A nanobody that grips this target has to solve two problems at once. The site is mostly greasy helix, which rewards snug nonpolar side chains, but charged residues ring it and penalize a badly placed charge. The target is a bacterial addiction module toxin, RelE, from a family best known for cutting messenger RNA on the ribosome. Every structure and every outcome described here was computed, and none was measured at the bench.

Target, RelE: MRVFKNKWFARWARLEDVTDSALLQTAAEIVAGQVEADLGGCLFKKRLAREGSGKRSGYRVLIGYKKPKAERIVFLYAFAKNVRANISDKEVEALSLVAEAFVAATDAQVSLLLKEGSIVEVQHHE

Starting nanobody: QVQLVESGGGLVQAGGSLRLSCTASGYISGFEIWAWYRQAPGKERELVAAIFFEVLHHYADSVKGRFTISRDNTKNTVSLQMDSLKPEDTAVYYCNAIEWYFFSTRLKDFWGQGTQVTVSS

Computed backbone of the complex, before any changes:
Amino acid sequence: MRVFKNKWFARWARLEDVTDSALLQTAAEIVAGQVEADLGGCLFKKRLAREGSGKRSGYRVLIGYKKPKAERIVFLYAFAKNVRANISDKEVEALSLVAEAFVAATDAQVSLLLKEGSIVEVQHHE
Amino acid sequence: QVQLVESGGGLVQAGGSLRLSCTASGYISGFEIWAWYRQAPGKERELVAAIFFEVLHHYADSVKGRFTISRDNTKNTVSLQMDSLKPEDTAVYYCNAIEWYFFSTRLKDFWGQGTQVTVSS
Repeated sequence: MRVFKNKWFARWARLEDVTDSALLQTAAEIVAGQVEADLGGCLFKKRLAREGSGKRSGYRVLIGYKKPKAERIVFLYAFAKNVRANISDKEVEALSLVAEAFVAATDAQVSLLLKEGSIVEVQHHE
Repeated sequence: QVQLVESGGGLVQAGGSLRLSCTASGYISGFEIWAWYRQAPGKERELVAAIFFEVLHHYADSVKGRFTISRDNTKNTVSLQMDSLKPEDTAVYYCNAIEWYFFSTRLKDFWGQGTQVTVSS
């Protein structure tokens, strides 16, 4: 299984010091069924602990993923609970469309997205 | 200030074709999603087609194989080619653009005013 983050998420993760190792562990938990919410389509919401913060100030991440043939996971969006309580229905709809499109994409389309920088592959740290 | 302007609507007989265009009239950067929605009288607004980046597309089941969404970044324009039109396609069609790659913690969306498409039998 391959794990990706879109350009926005990559920047957010860098600013919030969320490592690729943390994302890989989060992806493994999602595949094991450990999600906060199934938002419909291929979109899921997952809690991500915020180091050094209170439990109520943790992050939520929005992920594109399709059971049972999980060839790809993509991290699409994130927010801190102390900044906003939840995403809007319109944001869920938009993220769901992207999630479905990414899950259904051909290998050629994924390669094009990587080449143009729209997505980045999450890598193990050496 | 950003405005989306639709054009190309009109009256057409069943089986005919129309091409809708949507042009942004202000600076827009970082869009990942352009979409066409439609709303028929007495019904809820529904997604018709969307284009993500420049290579990924989504279509409602009711329009697959008949409608084609395309994007021209040089003209800041998204188009919807509508072929084999049916009376059930009669609606006001709205252009939607969603700003994703901004330095913002929220998605922003923009809507056009709509263009009427009427398909007579």

Residues are numbered sequentially along each chain as shown, not by an antibody scheme. In the starting model, the binder's second CDR (Phe52 to His58) lay along target residues Leu97, Val98, Ala101, Leu112 and Leu113. Its third CDR reached Trp8, Arg84, Glu91 and Leu95. Two like-charge pairs stood out: binder Glu54 near target Glu116, and binder Arg106 near target Arg84. This design was the first baseline.

## Glu32Arg + Phe52Met + Leu56Tyr + Tyr101His

Owing to Glu32Arg + Phe52Met + Leu56Tyr + Tyr101His, the complex was predicted to weaken greatly, so the baseline stayed. In CDR2, Phe52 had packed against target Leu97, Val98 and Ala101, and Leu56 against Ala101, Gln109 and Leu113. Glu32 in CDR1 had no steady contact, and Tyr101 in CDR3 only grazed Trp8. The variant could not be placed reliably on the target, so its new contacts are unknown and no single swap can be blamed.

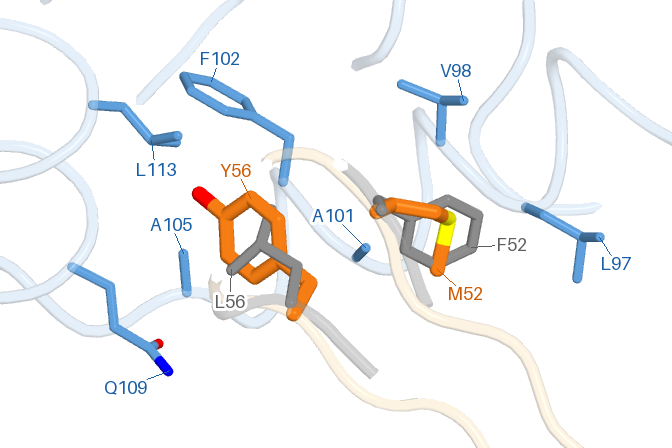
Leu56Tyr and Phe52Met, old side chains gray and new ones orange, with target residues including Leu97, Ala101 and Leu113 in blue. The close-ups each come from a single predicted structure, whose polar contacts are dashed; the text goes by what most predictions agree on, which may be fewer bonds.

## Arg106Tyr

Arg106Tyr, when placed in the baseline, was predicted to leave binding about where it was, and the baseline was kept. Arg106, in CDR3, packed against target Arg84 despite their like charges. Tyr106 still packed there, and its backbone hydrogen-bonded to Tyr77. Removing the charge clash brought no clear predicted gain, perhaps because the packing mattered more than the charge.

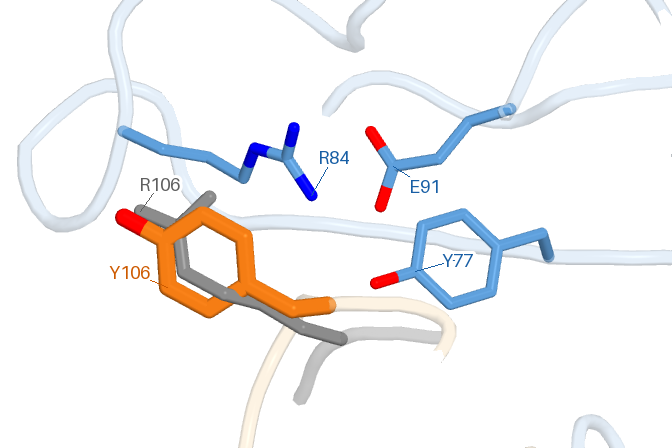
Arg106Tyr beside target residues Tyr77, Arg84 and Glu91.

## Tyr101Ser

Assessed with Tyr101Ser, the binder was predicted to outperform the baseline, and it became the new one. This CDR3 residue only brushed target Trp8, both as tyrosine and as serine. The visible change was next door, where the side chain of binder Trp100 gained a hydrogen bond to the backbone of target Leu76. A smaller residue at 101 may have given Trp100 more room.

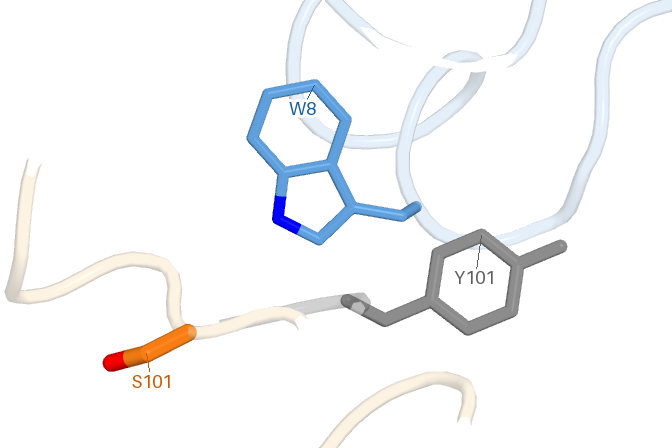
Tyr101Ser near target Trp8, with the old binder laid onto the new model.

## Phe52Trp

Binding was evaluated for Phe52Trp, which was predicted to hurt it, so the baseline stood. Phe52 had covered target Leu97, Val98 and Ala101. Trp52 touched Val98 and the target's Phe102 instead, and the Trp100 bond to Leu76 disappeared. A new backbone hydrogen bond from Val55 to Gln109 did not make up for this. The larger ring was probably too bulky to keep the original packing.

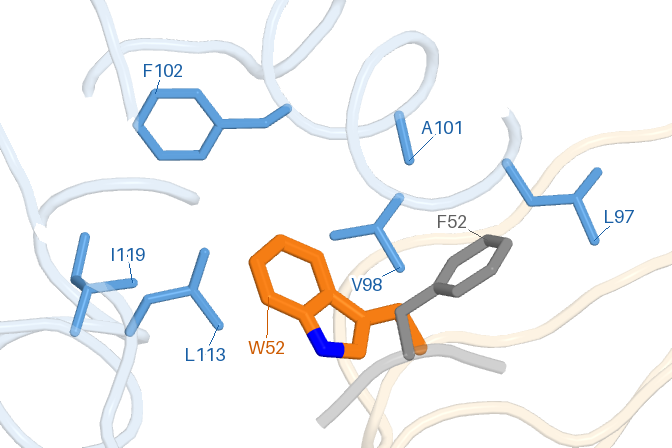
Phe52Trp among target residues including Leu97, Val98, Ala101 and Phe102.

## Ile33Arg

Against the target, the Ile33Arg variant was predicted to perform far worse than the baseline, which was retained. Ile33, in CDR1, had packed on target Ala94 and Val98. Arg33 merely skimmed Ala94 and Leu97, and the Trp100 bond to Leu76 was lost as well. A likely reason is that a charged side chain gains little among nonpolar neighbors.

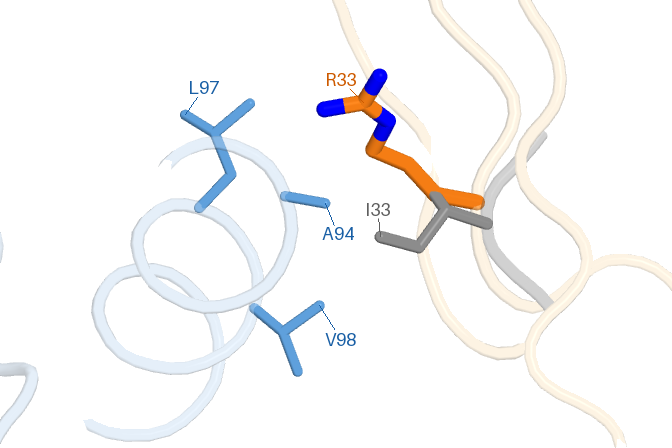
Ile33Arg beside target residues Ala94, Leu97 and Val98.

## Phe52Tyr

Owing to Phe52Tyr, the complex was predicted to strengthen, and this variant became the baseline. Tyr52 kept Phe52's packing on target Leu97 and Ala101 but not on Val98. Around it, Ile33 gained Leu97, and Phe53 moved from Ser118 onto Leu76 and the target's Phe102. Leu56 lost Ala101. Glu54 was no longer close to Glu116, and relief from that repulsion may have contributed.

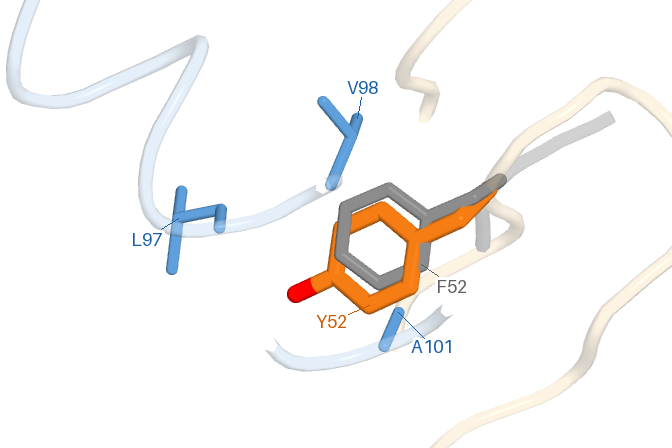
Phe52Tyr facing target residues Leu97, Val98 and Ala101.

## Val55Phe

Val55Phe, when placed in the baseline, was predicted to shift binding strongly in the unfavorable direction, so it was not carried forward. Val55, in CDR2, had packed on target Leu112, Leu113 and Glu116. Phe55 kept the two leucines and added a backbone hydrogen bond to Gln109. Neighboring Phe53, however, lost its packing on Leu76 and Phe102 and its backbone bond to Ser118. The bulky ring probably displaced its neighbor.

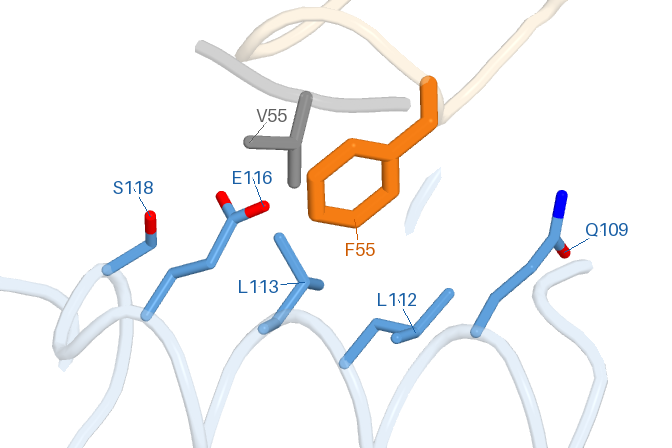
Val55Phe with target residues including Gln109, Leu112, Leu113 and Glu116.

## Phe103Leu

Assessed with Phe103Leu, the binder was predicted to underperform the baseline, which remained in place. Residue 103 lies in CDR3 and had no steady contact with the target before or after the swap. The contacts therefore do not explain the result.

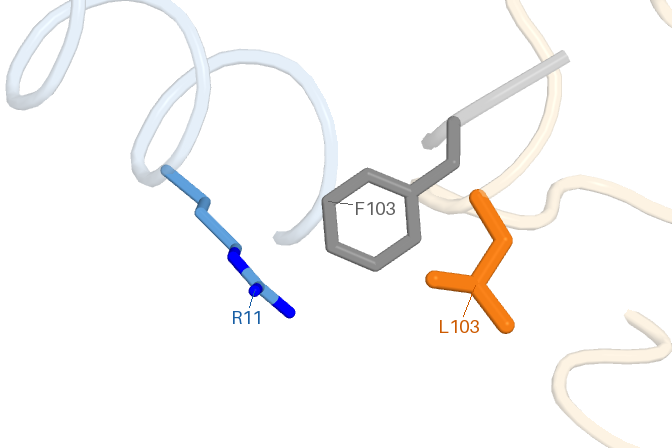
Phe103Leu shown with target Arg11.

## Thr105Arg

Binding was evaluated for Thr105Arg, which was predicted to hurt it, and the baseline was kept. In CDR3, the backbone of Thr105 hydrogen-bonded to target Tyr77 and Arg84. Arg105 kept only the Tyr77 bond, though its side chain gained packing on Trp8, and Ile33 lost Leu97. Putting another positive charge near Arg84 is a plausible cause.

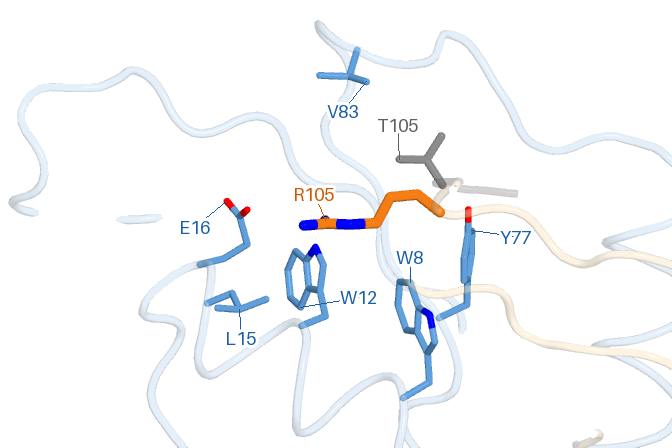
Thr105Arg near target residues including Trp8 and Tyr77.

## Leu107Val

Against the target, the Leu107Val variant was predicted to perform far worse than the baseline, which stayed. Leu107, late in CDR3, had packed on target Tyr77, Glu91 and Leu95, with a backbone hydrogen bond to Glu91. Val107 kept the bond and the Glu91 packing but lost Tyr77 and Leu95. The Trp100 bond to Leu76 also went. In this setting, the shorter side chain seemingly left nonpolar surface uncovered.

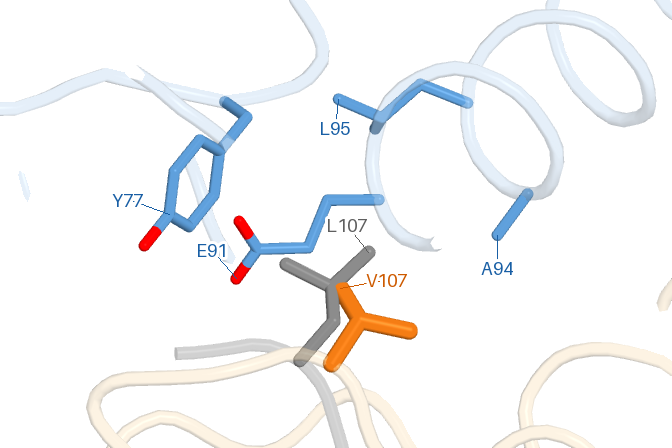
Leu107Val with target residues Tyr77, Glu91, Ala94 and Leu95.

## Leu107Phe

Owing to Leu107Phe, the complex was predicted to weaken greatly, and the baseline was unchanged. Phe107 kept the backbone bond to target Glu91 but packed on Lys90 and Glu91, giving up Tyr77 and Leu95. Elsewhere, Phe53 lost Leu76 and Phe102, and Glu54 again sat near like-charged Glu116. The larger aromatic ring probably fitted poorly where leucine had been.

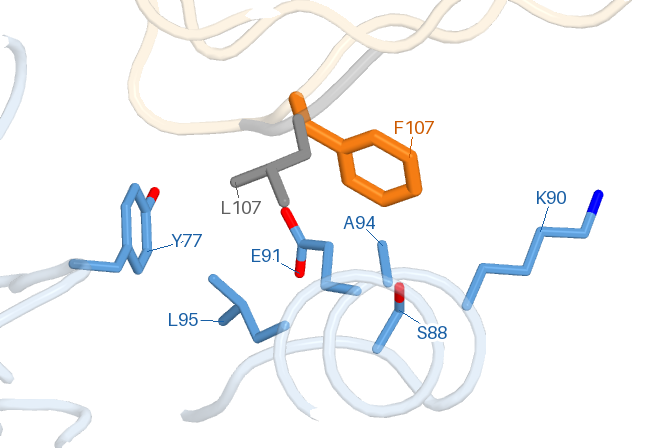
Leu107Phe with target residues including Tyr77, Lys90, Glu91 and Leu95.

## Leu56Lys

Leu56Lys, when placed in the baseline, was predicted to shift binding strongly in the unfavorable direction, so leucine remained. Leu56, in CDR2, had packed on target Gln109 and Leu113. With Lys56, the model no longer gave a dependable placement, so no replacement contacts can be described. Setting a positive charge against nonpolar Leu113 is a likely part of the problem.

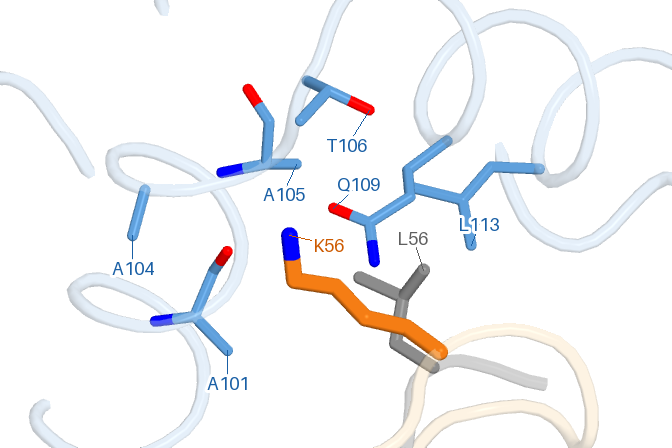
Leu56Lys laid onto the earlier design's position, with target residues including Ala101, Gln109 and Leu113.

## Glu54Met

Assessed with Glu54Met, the binder was predicted to fall far short of the baseline, which was kept. By this stage Glu54, in CDR2, formed a salt bridge with target Lys7. Met54 had no steady contact. Trp100 also lost its bond to Leu76, and Leu107 lost Tyr77 and Leu95. Methionine has no charge to pair with Lys7, which probably accounts for part of the loss.

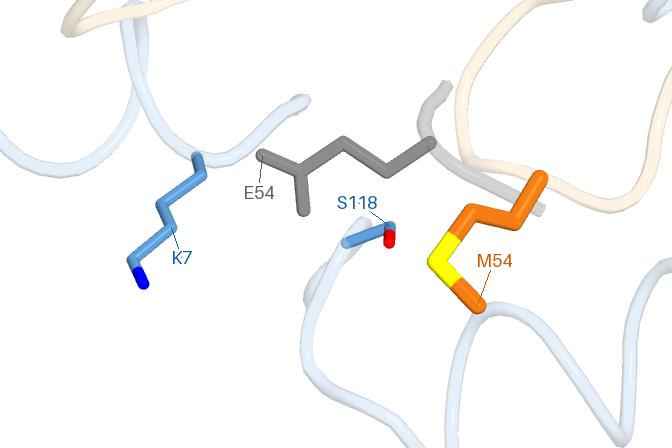
Glu54Met near target residues Lys7 and Ser118.

## Leu56Ile + His58Arg + Trp100Ile + Leu107Val

Binding was evaluated for Leu56Ile + His58Arg + Trp100Ile + Leu107Val, which was predicted to help it, and all four swaps entered the baseline. Ile56 kept the packing on target Gln109 and Leu113. Arg58 lightly touched the Ala101 to Gln109 stretch, where His58 had no steady contact. Ile100 packed on Trp8, Tyr77 and Leu95, giving up Trp100's bond to Leu76. Val107 now held every contact Leu107 had made, unlike when it was tried alone. The slimmer Ile100 may have made room for it, but the shares of the four swaps cannot be separated.

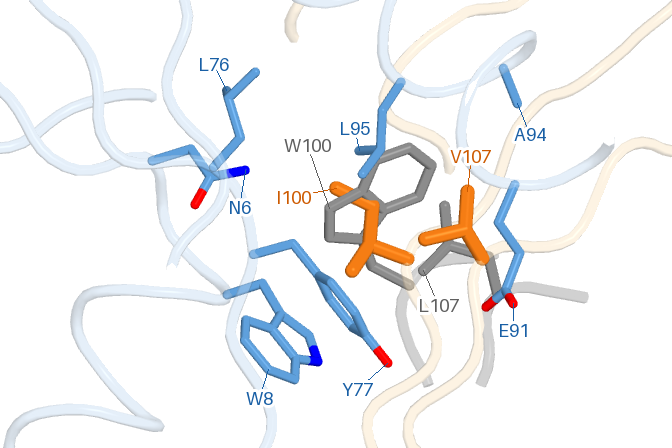
Trp100Ile and Leu107Val among target residues including Trp8, Tyr77, Glu91 and Leu95.

## Val55Leu

Against the target, the Val55Leu variant was predicted to perform better than the baseline and replaced it. Leu55 packed on the same target residues as Val55: Leu112, Leu113 and Glu116. Nearby, Arg58 gained packing on Ala101. The slightly longer aliphatic side chain may cover the leucines more fully.

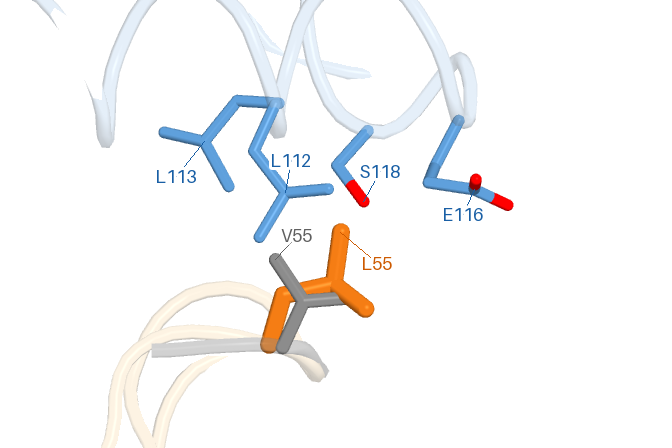
Val55Leu with target residues Leu112, Leu113, Glu116 and Ser118.

## Ile56Trp + Arg58Tyr + Ile98Trp + Ile100Val

Owing to Ile56Trp + Arg58Tyr + Ile98Trp + Ile100Val, the complex was predicted to weaken greatly, and the baseline held. Ile56 had packed on target Gln109 and Leu113, Ile98 on Ala94 and Leu97, and Ile100 on Trp8, Tyr77 and Leu95. The side chain of Arg58 had hydrogen-bonded to the backbone of Ala101. The variant had no trustworthy placement, so the cause cannot be assigned, though two added tryptophans may have been too bulky.

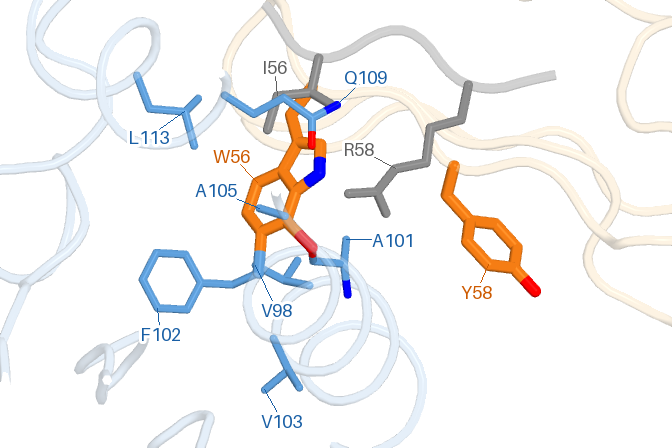
Ile56Trp and Arg58Tyr near target residues including Ala101, Gln109 and Leu113.

## Val107Ala

Val107Ala, when placed in the baseline, was predicted to shift binding strongly in the unfavorable direction, so valine stayed. Val107 had packed on target Tyr77, Glu91 and Leu95 and had a backbone bond to Glu91. With Ala107, the binder could no longer be placed reliably. Alanine is probably too small to fill the space.

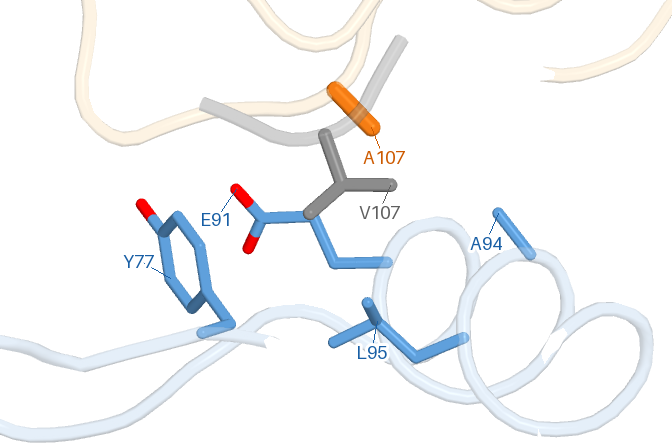
Val107Ala with target residues Tyr77, Glu91, Ala94 and Leu95.

## The final design

The Val55Leu variant ended as the overall best, predicted to bind far better than the start. It carries Phe52Tyr, Val55Leu, Leu56Ile, His58Arg, Trp100Ile, Tyr101Ser and Leu107Val.

Final nanobody: QVQLVESGGGLVQAGGSLRLSCTASGYISGFEIWAWYRQAPGKERELVAAIYFELIHRYADSVKGRFTISRDNTKNTVSLQMDSLKPEDTAVYYCNAIEISFFSTRVKDFWGQGTQVTVSS

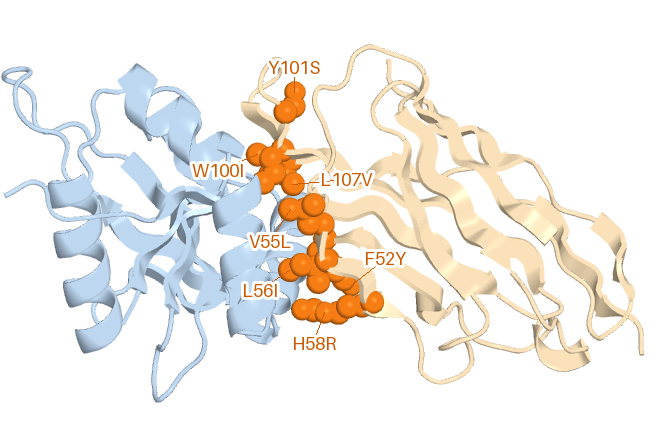
The whole final complex, target pale blue and binder pale orange, with side chains that differ from the start as orange spheres.

## What this target wants from a binder

The predictions favor a nonpolar core of moderate size. Position 33 suits isoleucine, not arginine. Position 55 suits leucine, then valine, but not phenylalanine. Position 56 accepts leucine or isoleucine and rejects lysine; tyrosine and tryptophan appeared there only in failed combinations. Position 52 favors tyrosine over phenylalanine, and phenylalanine over tryptophan.

At 107, valine works alongside isoleucine at 100, whereas it failed beside tryptophan. Phenylalanine and alanine did badly at 107 in the settings tried. Arg58 and Ile100 came in as part of a group, so their own value remains unproven.

Charge pays where it finds a partner: keep glutamate at 54, facing target Lys7. Avoid arginine at 105, close to target Arg84, although position 106 tolerates either arginine or tyrosine. Serine at 101 is favored over tyrosine, and phenylalanine at 103 over leucine, the latter for reasons the contacts do not show. Above all, avoid charge against the greasy helices and oversized rings where a compact side chain already fits.